The target is a peptidase C51 domain-containing protein from Virgisporangium ochraceum.

Target sequence: MRSRIMRMARLLAVFSFSGVLVATACPQPAVADPYNCSCVTYARSKTGLLGGPPTAAGYTETAMNERGYVRVSPRPGTIMVWDRNRKGAGAAGHMAIVTGAAYNGQTRKWTIDVRHVNWNGNCGEHPLRFTGASGMADWGNLDGVNFYFRR

Starting binder sequence: MKLKELLEEIKKIAEVVEEEFESENVLVITVKTDRMDDVKRLIEKYGADADIFYKGEDEPAILKIYLEE

Computed backbone of the complex, before any changes:
Amino acid sequence: MRSRIMRMARLLAVFSFSGVLVATACPQPAVADPYNCSCVTYARSKTGLLGGPPTAAGYTETAMNERGYVRVSPRPGTIMVWDRNRKGAGAAGHMAIVTGAAYNGQTRKWTIDVRHVNWNGNCGEHPLRFTGASGMADWGNLDGVNFYFRR
Amino acid sequence: MKLKELLEEIKKIAEVVEEEFESENVLVITVKTDRMDDVKRLIEKYGADADIFYKGEDEPAILKIYLEE
Repeated sequence: MRSRIMRMARLLAVFSFSGVLVATACPQPAVADPYNCSCVTYARSKTGLLGGPPTAAGYTETAMNERGYVRVSPRPGTIMVWDRNRKGAGAAGHMAIVTGAAYNGQTRKWTIDVRHVNWNGNCGEHPLRFTGASGMADWGNLDGVNFYFRR
Repeated sequence: MKLKELLEEIKKIAEVVEEEFESENVLVITVKTDRMDDVKRLIEKYGADADIFYKGEDEPAILKIYLEE
């Protein structure tokens, strides 16, 4: 066995291919798909939400209560869940993490900032802003969209 | 007067970090609480409206509370 050859490879290989090829191309989970383009996988990774339902729409109030979450009004840190076919979500619904929220008392509208993946085919983590009418204290029900916070 | 009573009720359930009456009918507060939905209900109970601004998950929120004349 030629162990000396393996030592020599450390010097020549370092500059030729190990430092450049491995560092740039190898498993870049931060490339556009670390969450397998799944809004649920993204939200679970940020919050520790337990899985089970196969789609975002399956995370009903009952399912969220079972997972230790309670429905609340919008605020940063809440999980925003769309029912199927509501507010631009498709048949699978949608899920996002709220990063900002503001309420305008004169218009009675919430402005909600989120970070999410898989909105309109964009698999990258990105921000988006949503607007909707609801009561200030009406537990965040924005017509087929609900907000949840861990108890 | 009405907003002053509201502020006293809010202080029972929230940490009011900053407060300023811009007028008798406009109150601006900076609030930290895990009972923000109860604060919102108090505001509605007093017949007031508010603008609410959240800066972040662990940041106090800014509420501009007002009575329509």

Every structure and every verdict on binding here comes from computation, not from experiment.

What happens with I52K? I52, in the binder's third strand, pairs backbone to backbone with target Y103 and packs against it and M136. The variant is far inferior by the score. It has no reliably predicted pose, plausibly because lysine puts a charge against a greasy patch.

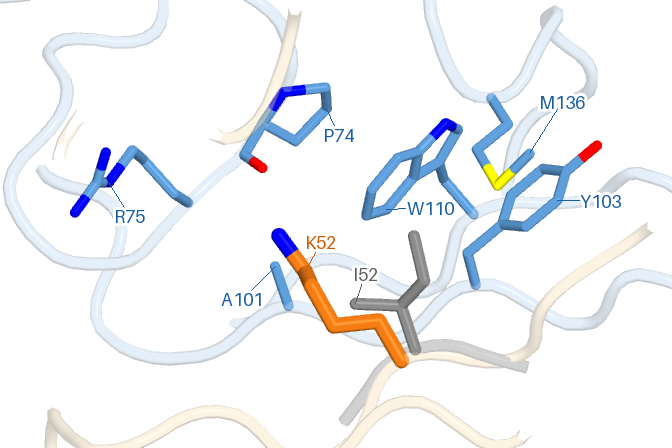
I52K near target Y103, W110 and M136, with the old side chain in gray, the new one in orange and target residues in blue. Throughout, dashed lines are the polar contacts of just the one model drawn; some don't hold up in repeat predictions, and the text doesn't count them.

How does A50H fare? In the same strand, A50 shares a backbone hydrogen bond with target G105. By the score, the variant is inferior. Histidine keeps that bond and packs on target Y103, but binder I52 loses its packing there, and I43 and Y54 also lose contacts. The ring may crowd its neighbors.

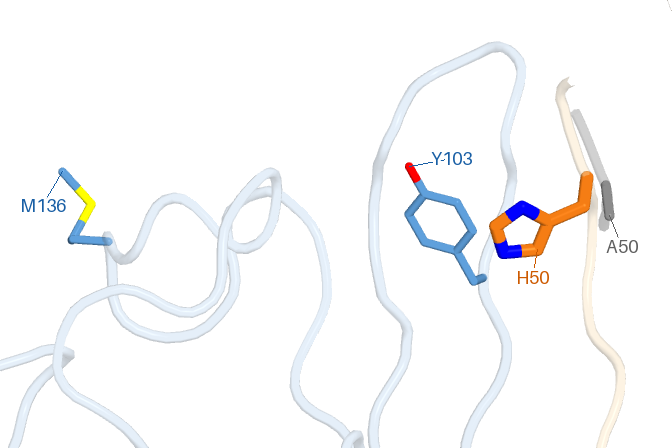
A50H with target Y103 and M136.

What does G56M do? This binder loop glycine only grazes target P76. The edit leaves the design far inferior by the score. Methionine adds no real contact, while binder D37 loses its bond to the backbone of target S73 and I43 leaves target M136. The loop may depend on glycine's flexibility.

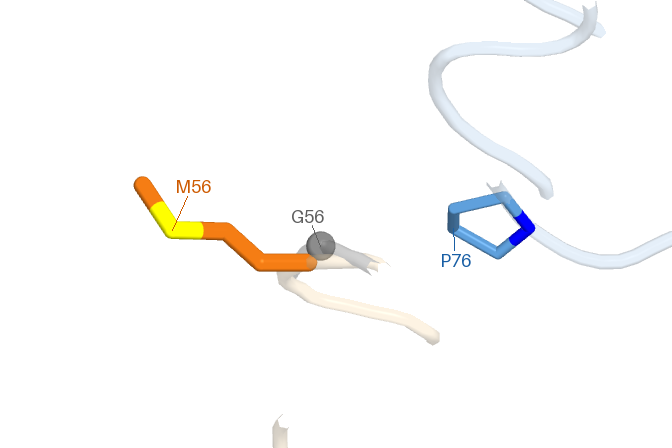
G56M with target P76.

And E57N, next door? Binder E57 lies against target P76 and G77. The result is far inferior by the score. Asparagine scarcely reaches either, probably because it is shorter, and binder K40 and I43 lose contacts too.

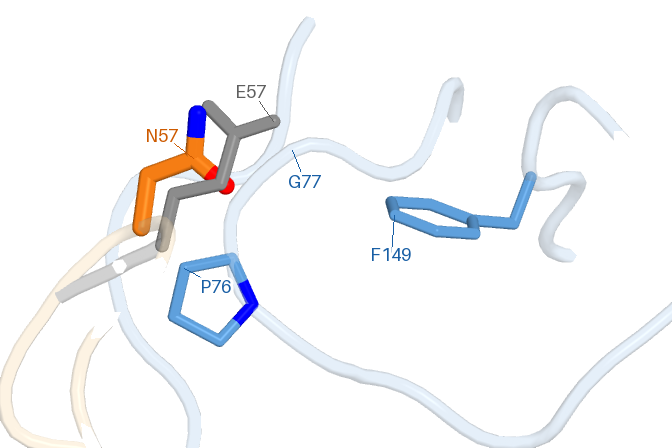
E57N with target P76, G77 and F149.

What comes of Y66N? From the binder's fourth strand, Y66 packs on target G105 and Q106 and hydrogen-bonds to the Q106 backbone. This variant is far inferior by the score. No dependable pose emerges, suggesting that a small amide cannot replace tyrosine's reach and broad ring.

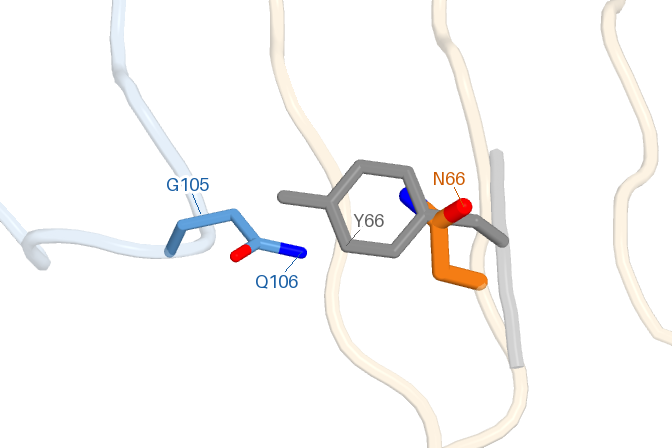
Y66N with target G105 and Q106.

How does K40M compare? K40, in the binder's second helix, hydrogen-bonds to target S73 and packs on W110, M136 and A137. The variant is superior by the score and becomes the running best. M40 makes no consistent target contact here, but binder D37 gains a salt bridge to target R75, while I43 and Y54 lose some packing. Removing a charge beside a hydrophobic patch may help, as may freeing D37 from a nearby lysine.

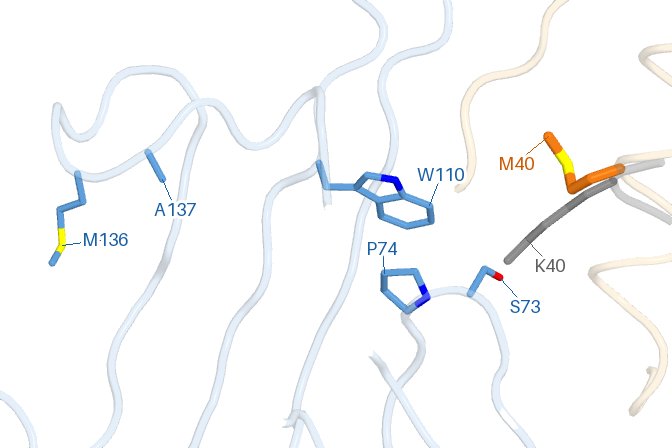
K40M with target S73, W110, M136 and A137.

With M40 in place, what does G56F do? The binder's glycine still only brushes target P76. This variant is inferior by the score. Phenylalanine gains no purchase, and binder D37 loses its bond to the backbone of target S73 and its bridge to R75. As with methionine, a side chain here may distort the loop.

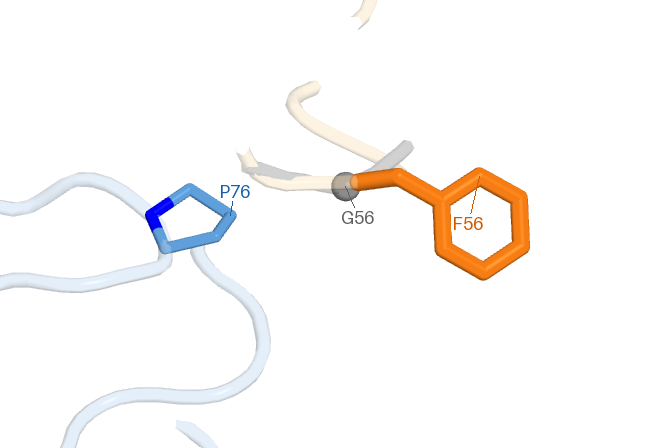
G56F with target P76.

What about D34A? D34 sits in a binder loop, just within reach of target R75. The score is essentially unchanged, so the edit is not kept. Alanine is equally peripheral, suggesting that this charge contributes little.

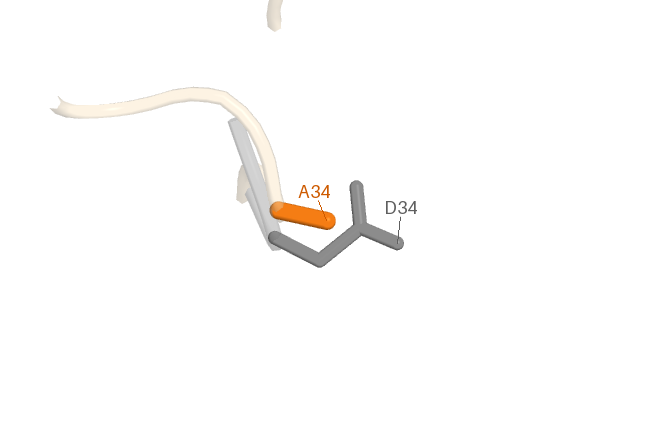
D34A, with no target residue close enough to draw.

Where does D51V lead? D51, in the binder's third strand, hydrogen-bonds to the backbone of target G105. By the score, the variant is far inferior. Its placement on the target is uncertain. Valine suits strands, but its side chain cannot hydrogen-bond, which probably removes an anchor.

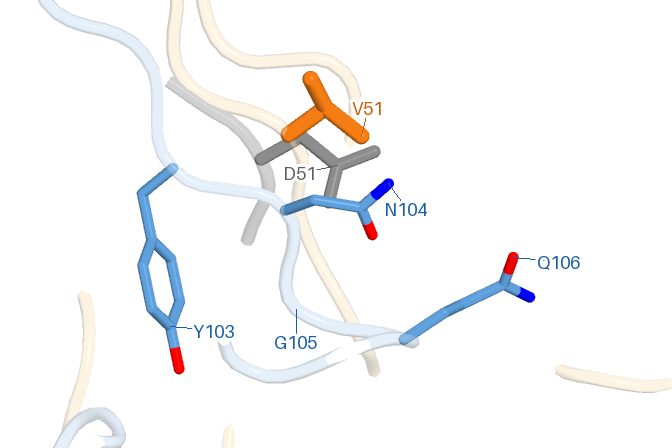
D51V with target Y103, N104, G105 and Q106.

What is the effect of I52L? In the running best, I52 pairs with the backbone of target Y103 and packs on that residue. The two designs are about level by the score, and isoleucine stays. Leucine keeps the backbone bond, though the Y103 packing and the bridge from binder D37 to target R75 go. Its similar size and greasiness seem to suffice.

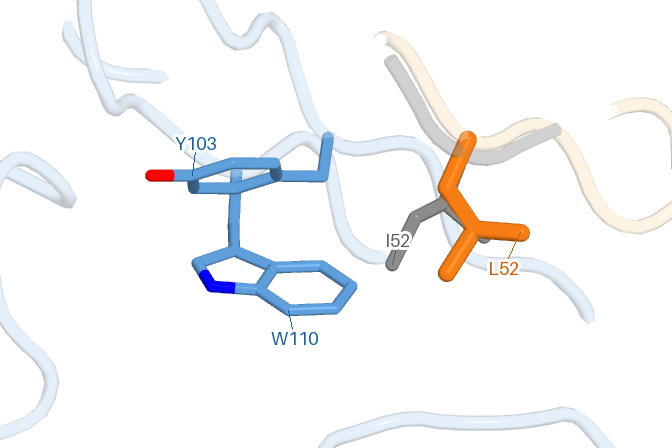
I52L with target Y103 and W110.

And I52Q? It replaces the same isoleucine resting on target Y103. This one is far inferior by the score. Glutamine keeps both backbone bond and packing, yet binder D37 loses its links to target S73 and R75. A polar group in this hydrophobic spot may unsettle the neighboring helix.

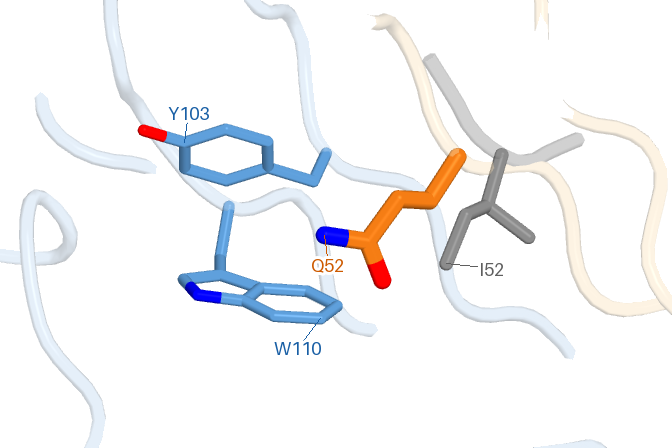
I52Q with target Y103 and W110.

What does A61P change? A61, in the binder's fourth strand, has no lasting contact with the target. The variant proves inferior by the score. Proline makes none either, so contacts offer no explanation; its rigid ring may strain the binder's own fold.

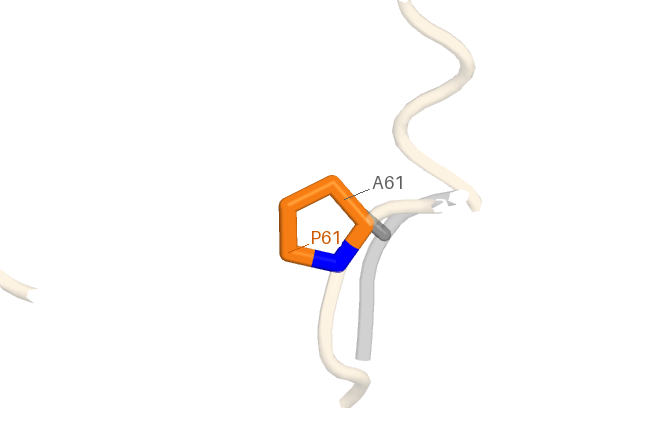
A61P, with no target residue close enough to draw.

How does I52K behave alongside M40? The isoleucine it replaces pairs with and packs on target Y103. The outcome is far inferior by the score. Once more the prediction finds no convincing pose, consistent with this site rejecting a charge.

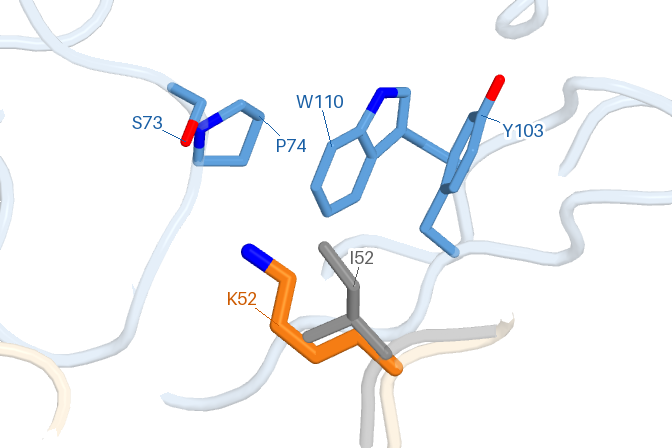
I52K with target S73, P74, Y103 and W110.

What follows from D49N? D49, in the binder's third strand, forms a salt bridge with target R108. By the score, the variant is superior, and it becomes the running best, carrying M40 with it. Asparagine gives up the bridge to pack on target G105 and hydrogen-bond to its backbone. Elsewhere, binder T33, D37 and M40 gain contacts with target R75, W139 and M136, respectively. Unlike aspartate, the amide can donate a hydrogen bond, which may seat the strand more snugly.

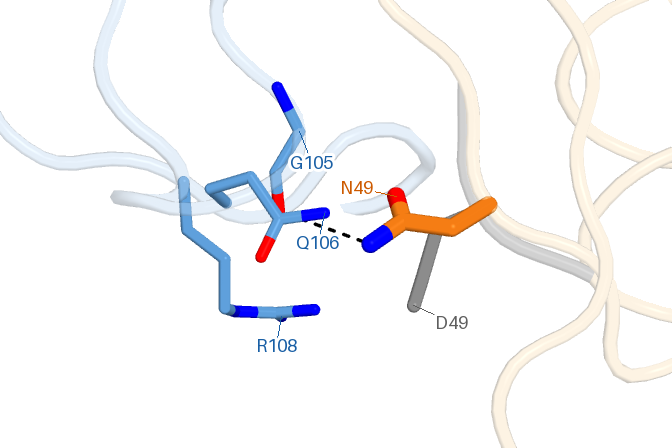
D49N with target G105, Q106 and R108.

How does E44K turn out? E44, on the binder's second helix, packs on target A137. The score barely moves, and the edit is left behind. Lysine holds no regular contact, and binder I43 and I52 slip off target M136, while M40 replaces D37 against target W139. The charge at position 44 appears to matter little.

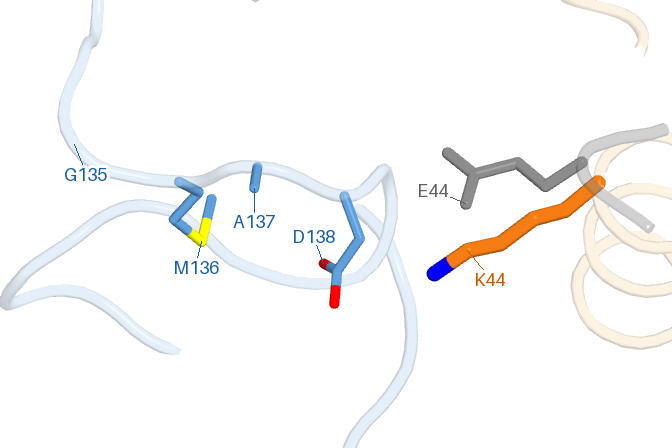
E44K with target G135, M136, A137 and D138.

What about I52W? Binder I52 now packs on target Y103 and M136, alongside its backbone bond. The variant is far inferior by the score. Tryptophan retains the Y103 contacts and reaches target W110, but it loses target M136, as do binder M40 and I43. Its bulk probably pushes the helix away.

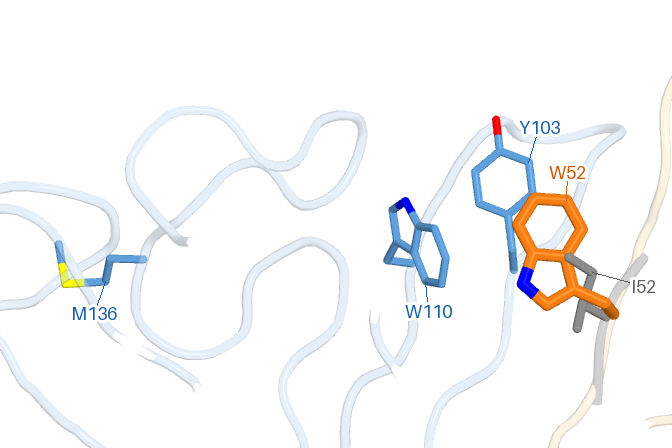
I52W with target Y103, W110 and M136.

What does M36E bring? M36, in the binder's second helix, makes only glancing contact with target R75. By the score, this variant is far inferior. Glutamate packs on target S73 and forms a salt bridge with R75, but binder D37 loses its own bridge and its bond to the S73 backbone, and M40 leaves target M136. The adjacent acids may compete for one arginine.

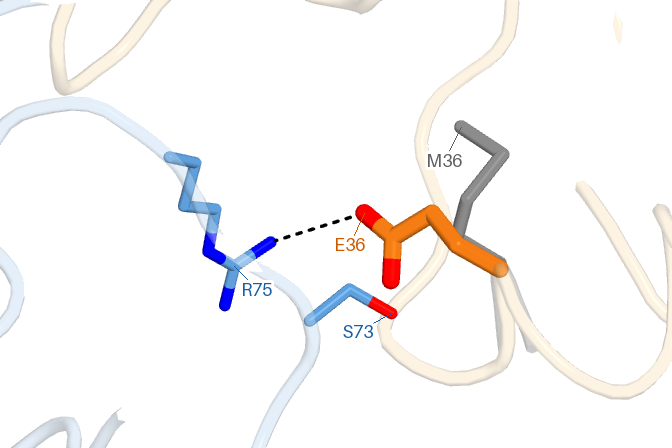
M36E with target S73 and R75.

The best design overall carries K40M and D49N, and is far superior to the start by the score, with a confidently predicted interface.

Final binder sequence: MKLKELLEEIKKIAEVVEEEFESENVLVITVKTDRMDDVMRLIEKYGANADIFYKGEDEPAILKIYLEE

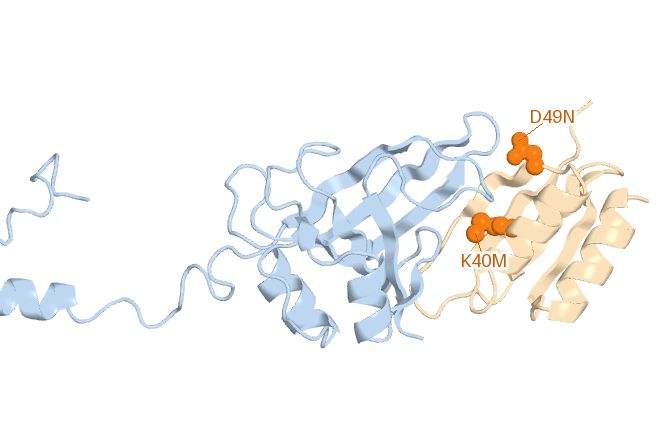
The final complex, with the target in pale blue, the binder in pale orange and the side chains changed by K40M and D49N as orange spheres.

The predictions favor a binder that pairs its backbone with the target's, through A50 to target G105, I52 to target Y103 and Y54 to target A101. Along this strand they prefer a neutral amide at binder position 49, a small residue at 50, a hydrogen-bonding aspartate at 51 and a medium-sized aliphatic side chain at 52. Binder Y54, never varied, also packs on target R75, P76 and W110, while E57 covers target P76 and G77, and Y66 hydrogen-bonds to target Q106.

On the binder's helix, the models favor methionine over lysine at 40, facing target W110 and M136, with I43 also on M136 and D37 engaging target S73 and R75. Binder positions 34 and 44 tolerate the swaps tried. The predictions argue against charge, polarity or great bulk at 52, large side chains in place of G56, asparagine at 57 or 66, proline at 61 and a competing acid at 36.